# Antibody Fv edits against ribosomal protein uL14

The target was the large ribosomal subunit protein uL14 from Petrotoga mobilis.

Target sequence: MVQLESKIRVADNSGAKVLRVIKVLGGFHKSKGTVGDTVVCSVREAIPHTDLKKGQVVQAVIVRTKKEIRRKDGTYIRFDDNAAVLIDKNKLPLGTRVFGPVAREVREKGYAKIASLAKEVW

Starting Fv (heavy chain H: and light chain L:, each numbered sequentially): VH: QVQLQESGPGLVAPSQSLSITCTVSGFSLTYYSDNWVRQPPGKGLEWLGMINYDGLTSYNSALKSRLSISKDNSKSQVFLKMNSLHTDDTARYYCARDLVTNIEYWGQGTTLTVSS VL: DIVLTQSPASLSASVGETVTITCRASGNIDYLDAWYQQKQGKSPQLLVYYTDLLADGVPSRFSGSGSGTQYSLKINSLQPEDFGSYYCQHHENGLETFGGGTKLEIK

Structure prediction before any mutation:
């Protein structure tokens, strides 16, 4: 689970490295997010000399969580980190590459382009 | 410092075409999207269309047949073209930047008057 | 396409009053993208985004709220600089839509 004030790693080549969650989208007063959920974040760390800067507000989709995710077949999956991919207003990735595995819930929630850029979908 | 500045013809006759240039500075068009919005005198804001950082365009469905948006990333310029002008196209035309959250940075706008 | 209907179209109020402007979407949306303030002769300025997040530098007397089809902008303790026009805005499927606007005038 990712919640307000959580720091989250960026899993793309957009120029941002670390994000801080300021809002979880998808419901009135929603406080926690998991894989496939969209978050509004501030940039905490960015690669120097890029267009993305510390403090800038961005939108991202959660692609990995450390917290276990229960699937309908009764199995559980978890990842080694909490990670997100930056998206534009049309829910398309800002970067051209996705690093590491992506939860299949990301594709199921309509982020097919992000899933297609990943080498592995779990 | 993020800046957008619109430059257009000011006065155009009906049935002619409009060409407005938005010159941007302080950011790259390869990373941000640009929107066009107009406001007739005394009236509200009307979105015209946008060009995304990767060149994908979208347009207001009511105006789509008359609009074309393009850009030159190396010159930091976005272009709005509108054909078959009517007097109802008289408005202030804005270009504006967004990326993820909203149309946040606006130019000062340029006034177009369509009159015979 | 989502259509946004603002009400009221115009509103007169005195300094110190509290006012509420509403924005109704023609279908359910997850959040309202923005509220803008436009003073006469000036470009629009962002006030609120994602329903209830204040833009940098916006006074706390402004607040946004809502869900589904009904969204509101509330301005507590009006100041002289708050008079002008207000617009809601939503993005859906590559399209931007503005509400018709609310003109807030000094009484």
């Amino acid at each position: 689970m990712v919640q307000l004030e959580s720091k989250i790693r960026v899993a793309d080549n957009s120029g941002a490295k670390v994000l801080r969650v300021i809002k979880v989208l998808g419901g009135f007063h929603k406080s926690k997010g998991t894989v496939g959920d969209t978050v509004v974040c501030s940039v905490r760390e960015a690669i120097p000399h890029t267009d993305l800067k510390k403090g800038q507000v961005v939108q991202a989709v959660i692609v990995r969580t450390k917290k276990e995710i229960r699937r309908k077949d009764g199995t559980y999956i978890r990842f080694d980190d909490n990670a997100a991919v930056l998206i534009d207003k049309n829910k398309l990735p800002l970067g051209t590459r996705v690093f590491g595995p992506v939860a299949r819930e990301v594709r199921e929630k309509g982020y097919a382009k992000i899933a297609s850029l990943a080498k592995e979908v779990w | 410092q993020v800046q957008l500045q619109e430059s257009g013809p000011g006065l155009v006759a009906p049935s002619q075409s409009l060409s407005i240039t938005c010159t941007v500075s302080g950011f790259s068009l390869t990373y941000y999207s640009d929107n066009w919005v107009r406001q007739p005198p005394g009236k509200g804001l009307e979105w015209l269309g946008m060009i995304n950082y990767d060149g994908l365009t979208s347009y207001n469905s009511a105006l789509k047949s008359r609009l074309s948006i393009s850009k030159d990333n190396s010159k930091s310029q976005v272009f709005l073209k509108m054909n078959s002008l009517h007097t109802d196209d008289t408005a202030r035309y804005y270009c504006a930047r967004d990326l993820v959250t909203n149309i946040e940075y606006w130019g000062q706008g340029t006034t177009l008057t369509v009159s015979s | 396409d989502i259509v946004l209907t603002q009400s009221p179209a115009s509103l007169s109020a005195s300094v110190g009053e509290t006012v509420t402007i509403t924005c109704r979407a023609s279908g359910n949306i997850d959040y309202l993208d923005a509220w803008y303030q436009q003073k006469q002769g000036k470009s629009p300025q962002l006030l609120v985004y994602y329903t209830d997040l204040l833009a940098d530098g916006v006074p706390s007397r402004f607040s946004g709220s809502g869900s589904g089809t009904q969204y509101s902008l509330k301005i507590n303790s009006l100041q002289p600089e708050d008079f002008g026009s207000y617009y809601c805005q939503h993005h859906e499927n590559g399209l931007e839509t503005f509400g018709g606007g609310t003109k807030l005038e000094i009484k």

All structures and effects described here come from computational prediction, and real binding may differ.

## The CDR-H1 loop

The first candidate, H:Y31F in CDR-H1, came out ahead of the starting design in the prediction. H:Tyr31 had rested against target loop residues Asp51 and Leu52 and formed a hydrogen bond with the backbone of target Ser14. Phenylalanine gave up that bond but kept the ring contacts, suggesting that a nonpolar ring beside the leucine mattered more than the hydroxyl. This design became the baseline.

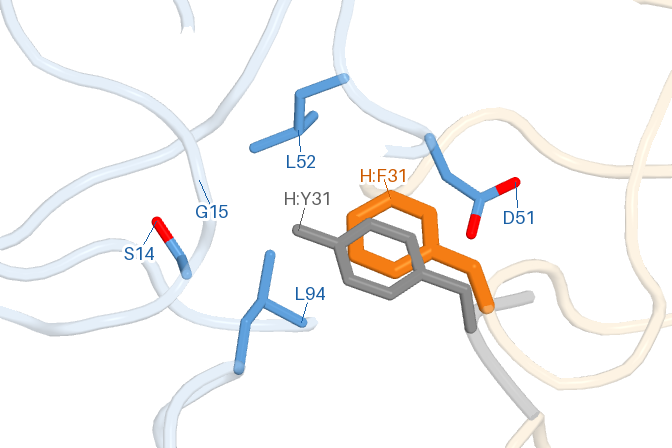
H:Y31F near target Ser14, Asp51 and Leu52, with the old side chain in gray, the new one in orange and target residues in blue. Each close-up shows one of several predicted models, with close polar atoms joined by dashes; the text follows the consensus of the predictions, so the two can differ.

H:T30I, one position earlier in the loop, gave a poorer predicted binder and was not kept. Neither threonine nor isoleucine made a lasting contact with the target, so the contacts did not explain the loss.

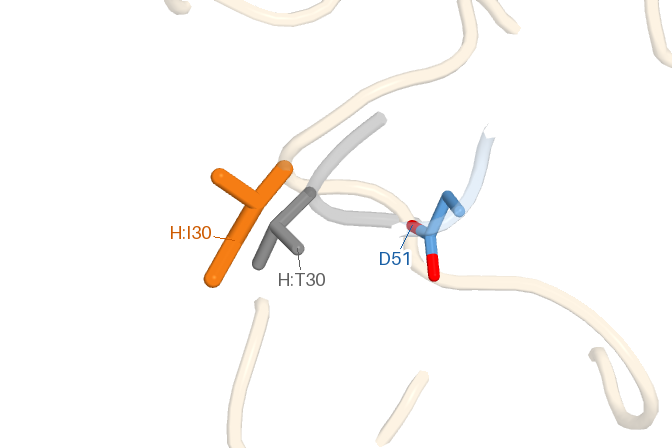
H:T30I beside target Asp51.

## The light-chain loops

With L:D52N in CDR-L2, the modelled interaction got weaker. L:Asp52 had formed a salt bridge with Lys23, on a target strand, whereas asparagine made only a hydrogen bond to it. Because the two side chains are nearly the same size, the missing negative charge was the likely cause. The aspartate stayed.

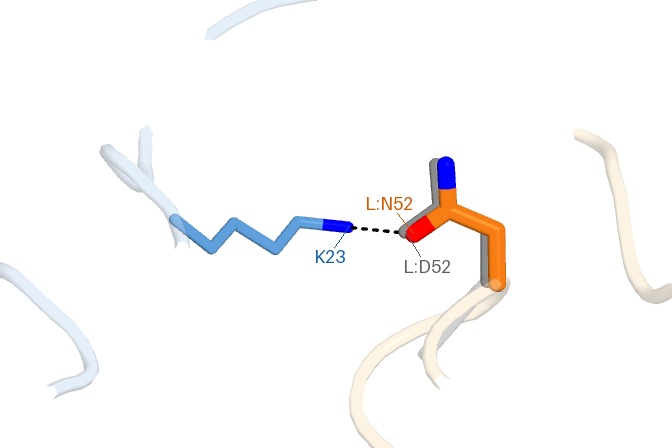
L:D52N and target Lys23.

L:Y31T + L:Y50D came out far behind the baseline in the prediction. L:Tyr31 in CDR-L1 had lain against target Leu25, and L:Tyr50 in CDR-L2 had covered target Lys23, Leu25 and Val40. The candidate could not be placed reliably on the target, so its contacts were unknown. Replacing both rings with small polar groups probably stripped the cover from a largely nonpolar patch, though the share of each edit was unclear. Both were discarded.

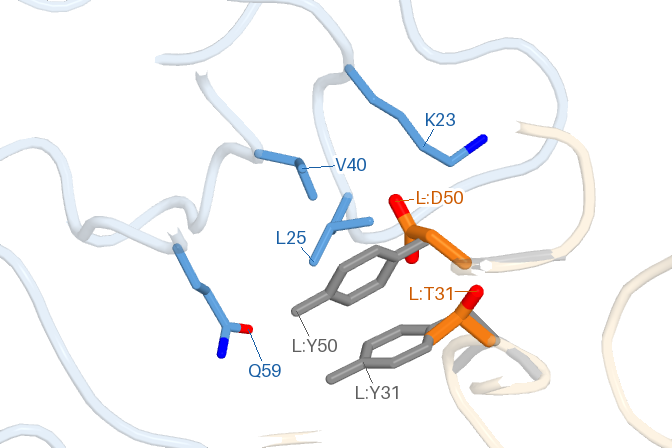
L:Y31T + L:Y50D, overlaid on the earlier design's pose, with target Lys23, Leu25, Val40 and Gln59.

L:G94T in CDR-L3 left predicted binding about the same. The backbone of L:Gly94 had made a hydrogen bond to target loop residue Asn90, which the threonine only grazed. That bond therefore seemed to contribute little, and the baseline was retained.

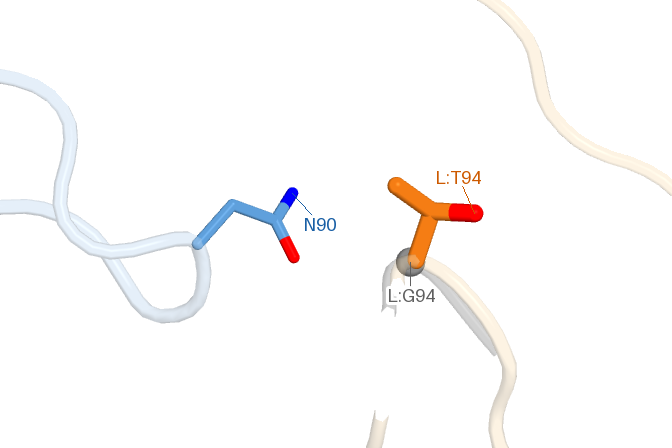
L:G94T next to target Asn90.

## CDR-H1 and CDR-H3

H:S33P + H:V100I was expected to be a weaker binder than the baseline. Position 33 in CDR-H1 had no persistent target contact as either serine or proline. In CDR-H3, H:Val100 had sat against target Leu94, while the longer isoleucine met target Val58 and Gln59 instead; L:Tyr50 also gained contact with that glutamine. Leaving the leucine may have been costly, or proline may have constrained its own loop unfavorably. Neither edit was carried forward.

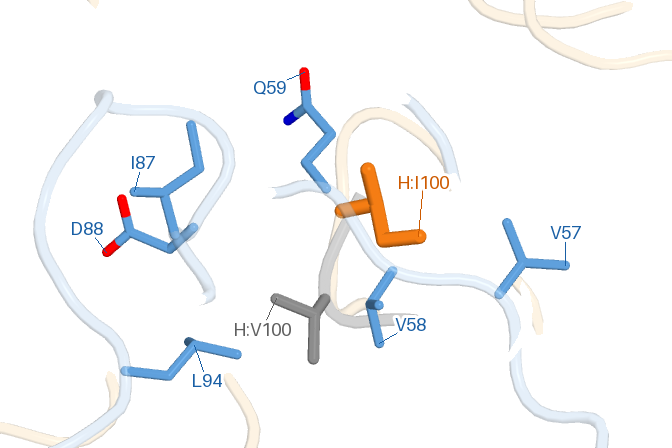
H:V100I among target Val58, Gln59 and Leu94.

H:D98E + H:V100F, both in CDR-H3, also fell behind in the prediction. Glutamate preserved the salt bridge that H:Asp98 had made with target Lys89 and additionally lay along that residue. Phenylalanine kept the valine's contact with target Leu94, reached target Leu52 and Val58, and formed a backbone-to-backbone hydrogen bond with the same lysine. These richer contacts did not account for the decline, although two larger side chains may have strained the loop. The baseline stood.

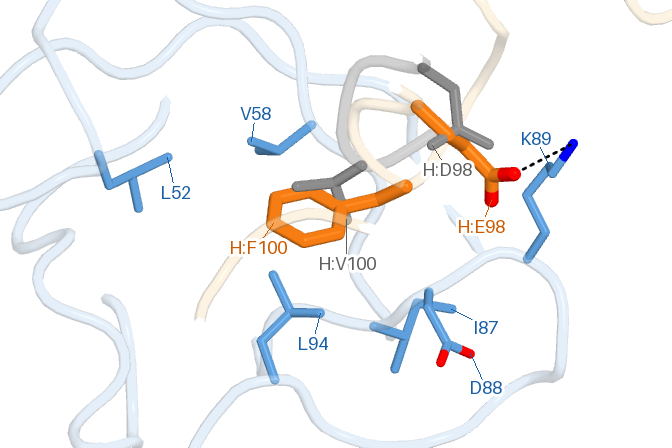
H:D98E + H:V100F with target Leu52, Val58, Lys89 and Leu94.

For H:F31R + H:Y32Q in CDR-H1, the modelled interaction weakened. Arginine abandoned the phenylalanine's site at target Asp51 and Leu52 for target Leu94, touching it and hydrogen bonding to its backbone. Glutamine lost the hydrogen bonds that H:Tyr32 had made to target Gln56 and the Asp51 backbone. H:Thr30 picked up a bond to target Asp51, but H:Tyr53 in CDR-H2 lost its hold on target Asp88 and Leu94. Swapping the two rings for flexible polar side chains thus appeared to unsettle a neighboring loop as well, and the pair was dropped.

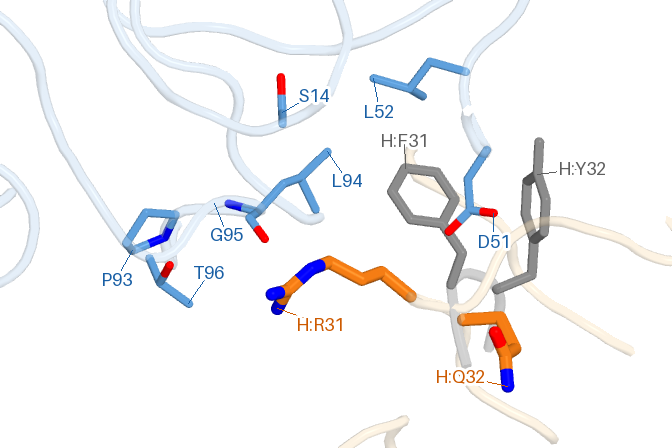
H:F31R + H:Y32Q with target Asp51, Leu52 and Leu94.

H:S28Y + H:I103E was a much poorer predicted binder and was set aside. H:Ser28 in CDR-H1 had only brushed target Asp51, and H:Ile103 in CDR-H3 had made no consistent target contact. No dependable binding orientation emerged for the candidate, and the earlier contacts offered no explanation. One possibility was that the isoleucine supported CDR-H3 from within the antibody, a role that a charged residue would fill badly.

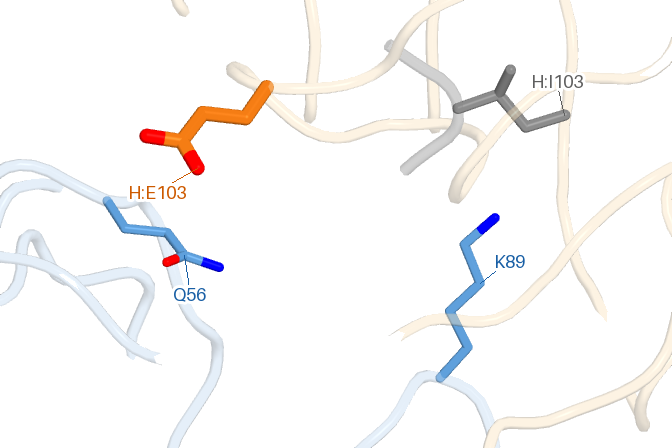
H:I103E, overlaid on the earlier design's pose, with target Gln56 and Lys89.

## Tyrosines facing the target

H:Y32F + L:Y49W came out behind in the prediction. Without its hydroxyl, the CDR-H1 ring lost the hydrogen bonds to target Gln56 and the Asp51 backbone and kept only marginal contact. At light-chain framework position 49, tryptophan leaned on target Val57 as tyrosine had, and L:Tyr31 gained a hydrogen bond to target Gln59. The missing hydroxyl was a plausible cause, but the tryptophan could not be excluded. Both tyrosines remained in the baseline.

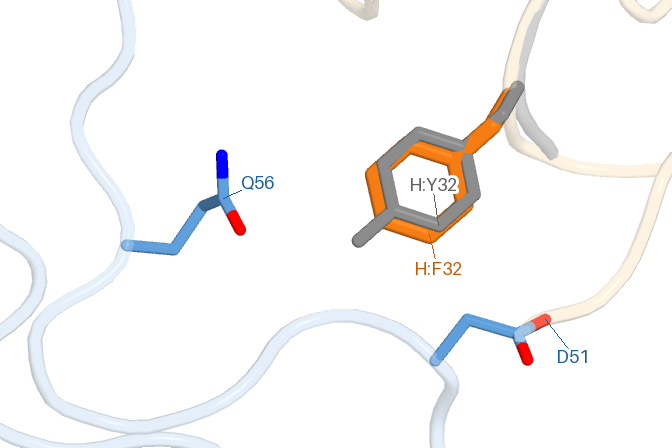
H:Y32F with target Asp51 and Gln56.

L:Y31K + L:Y49F was likewise expected to bind more weakly and was not adopted. The lysine in CDR-L1 hardly reached target Leu25, against which the tyrosine had rested, while phenylalanine maintained the framework contact with target Val57. A new hydrogen bond from the H:Ser28 backbone to target Asp51 and a contact between L:Tyr50 and target Gln59 did not compensate. A charged, flexible side chain was probably a poor partner for the leucine, although that edit was not tested alone.

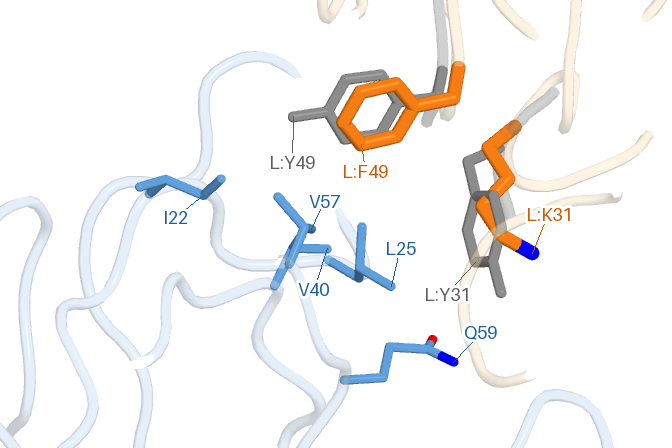
L:Y31K + L:Y49F with target Leu25 and Val57.

## CDR-H2 and CDR-H3

H:D54R + H:L99W made the modelled interaction stronger. In CDR-H2, H:Asp54 had not engaged the target, whereas the longer arginine donated a hydrogen bond to the backbone of target Pro93. In CDR-H3, H:Leu99 had only skimmed target Gln56. Tryptophan spread across target Leu52, Gln56 and Val58 and hydrogen bonded to the Val57 backbone. Its broad ring and NH group seemed well suited to nonpolar side chains beside an accessible strand backbone. Either edit or both could have produced the gain, and both entered the new baseline.

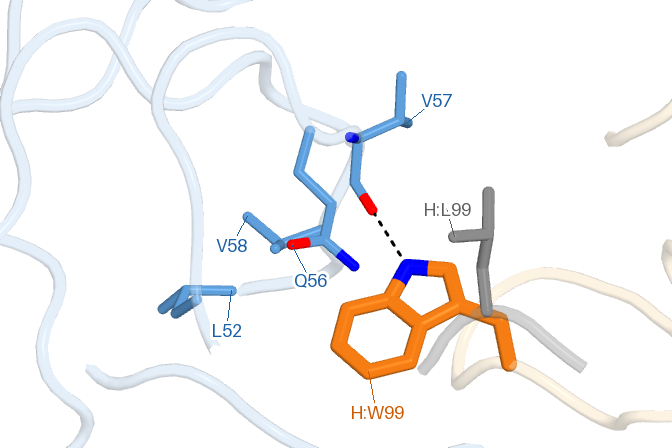
H:L99W with target Leu52, Gln56, Val57 and Val58.

## CDR-L2, CDR-L3 and the adjoining framework

L:L53Q in CDR-L2 came out far behind this baseline in the prediction. L:Leu53 had fitted against target strand residues Ile22 and Lys23, which glutamine scarcely contacted. L:Tyr50 also lost its contacts with target Lys23 and Leu25. The polar amide apparently could not replace the leucine in this nonpolar cluster, so the leucine stayed.

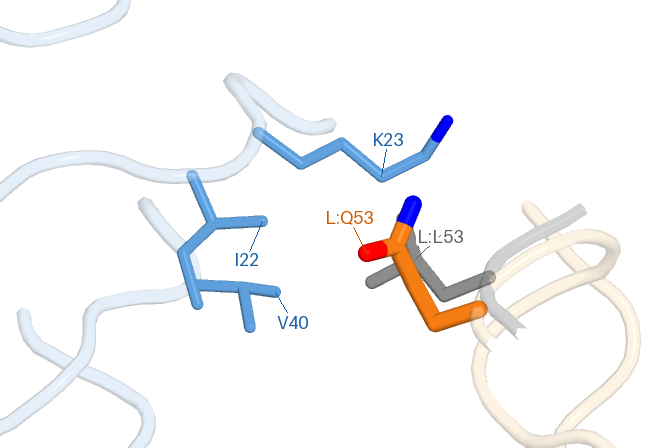
L:L53Q with target Ile22, Lys23 and Val40.

L:L53W, at the same position, was also a much poorer predicted binder and was dropped. Tryptophan retained the contacts with target Ile22 and Lys23, and L:Asp30 gained one with target Gly26, so no lost contact explained the result. Together, the two substitutions suggested that the site needed leucine's size and shape as well as its nonpolar character.

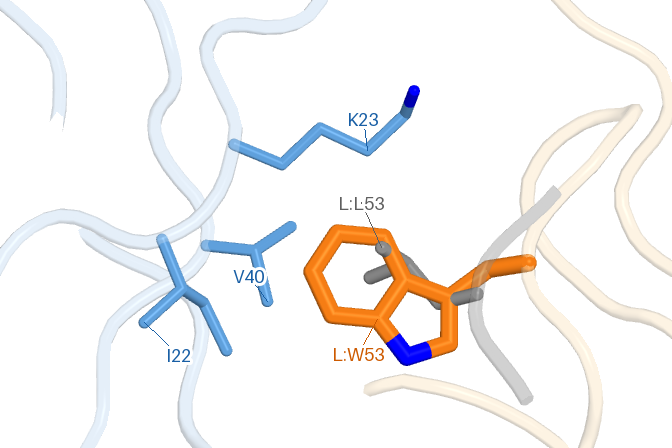
L:L53W with target Ile22, Lys23 and Val40.

L:H91Y + L:G94S, both in CDR-L3, came out ahead in the prediction. Tyrosine lay against target Lys89 and hydrogen bonded to target Asn90, just as histidine had. Serine made only slight contact with that asparagine, as did the glycine in this baseline. The contacts therefore did not reveal the source of the gain. The larger ring may have covered the lysine's hydrocarbon stem better, or serine may have steadied the loop. The baseline took on both edits.

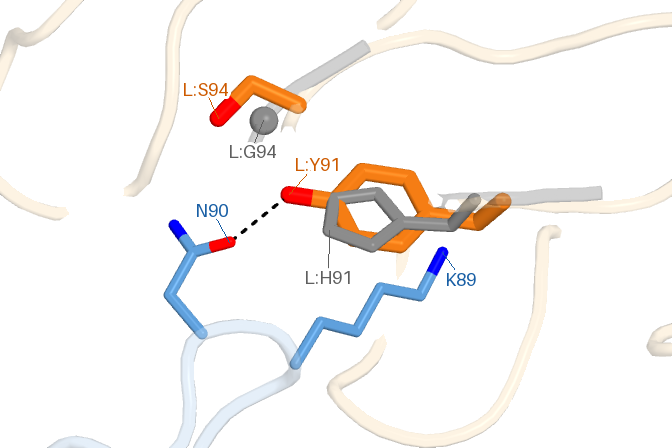
L:H91Y + L:G94S with target Lys89 and Asn90.

With the framework edit L:Y49D, the modelled interaction got much weaker. L:Tyr49 had rested on target Val57, but aspartate made no lasting contact, and H:Thr101 lost its contact with that valine too. H:Trp99 gained contact with target Val58 and H:Val100 a backbone hydrogen bond to target Lys89, without offsetting the loss. A short, charged side chain probably could not cover the valine as all three aromatic residues had. The edit was not kept.

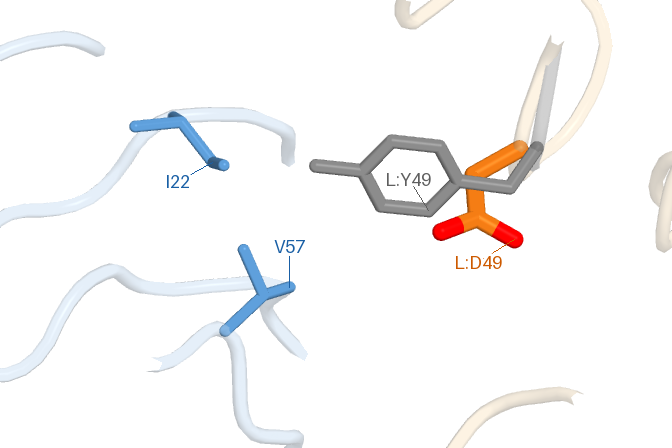
L:Y49D with target Ile22 and Val57.

## The complete interface

The best design carried H:Y31F + H:D54R + H:L99W + L:H91Y + L:G94S. It was expected to be a much stronger binder than the starting Fv, and its interface was predicted with confidence.

Final sequence: VH: QVQLQESGPGLVAPSQSLSITCTVSGFSLTFYSDNWVRQPPGKGLEWLGMINYRGLTSYNSALKSRLSISKDNSKSQVFLKMNSLHTDDTARYYCARDWVTNIEYWGQGTTLTVSS VL: DIVLTQSPASLSASVGETVTITCRASGNIDYLDAWYQQKQGKSPQLLVYYTDLLADGVPSRFSGSGSGTQYSLKINSLQPEDFGSYYCQHYENSLETFGGGTKLEIK

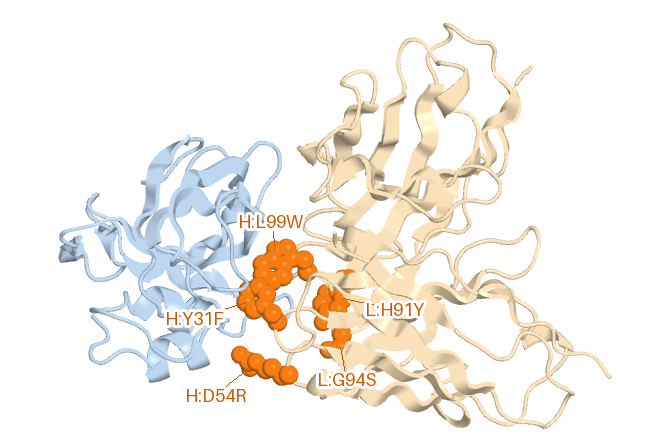
The final complex, with the target in pale blue, the binder in pale orange and the side chains that differ from the start as orange spheres.

The predictions favored close-fitting nonpolar cover for the target patch formed by Ile22, Lys23, Leu25, Val40 and Val57. Tyrosines at L:31, L:49 and L:50 and a leucine at L:53 supplied it, with the clearest evidence coming from single edits at L:49 and L:53. Around target Leu52 and Gln56, the favored design had a nonpolar ring at H:31, a hydrogen-bonding tyrosine at H:32 and a tryptophan at H:99.

Acidic side chains met the target's lysines: L:Asp52 paired with Lys23, and H:Asp98 and L:Glu96 with Lys89. The rest of the target loop from Asp88 to Leu94 was held by L:Tyr91, the compact H:Val100, and hydrogen bonds from H:Tyr53 and H:Arg54. Support for H:Arg54, H:Trp99, L:Tyr91 and L:Ser94 came only from paired edits.

The predictions disfavored replacing the contacting rings with polar or charged side chains, removing the charge at L:52, and making L:53 polar or bulky. Candidates that enlarged H:100 or altered the non-contacting H:Thr30, H:Ser33 or H:Ile103 also fell behind, though only H:Thr30 was changed alone. Additional contacts were not enough by themselves to give a better predicted binder.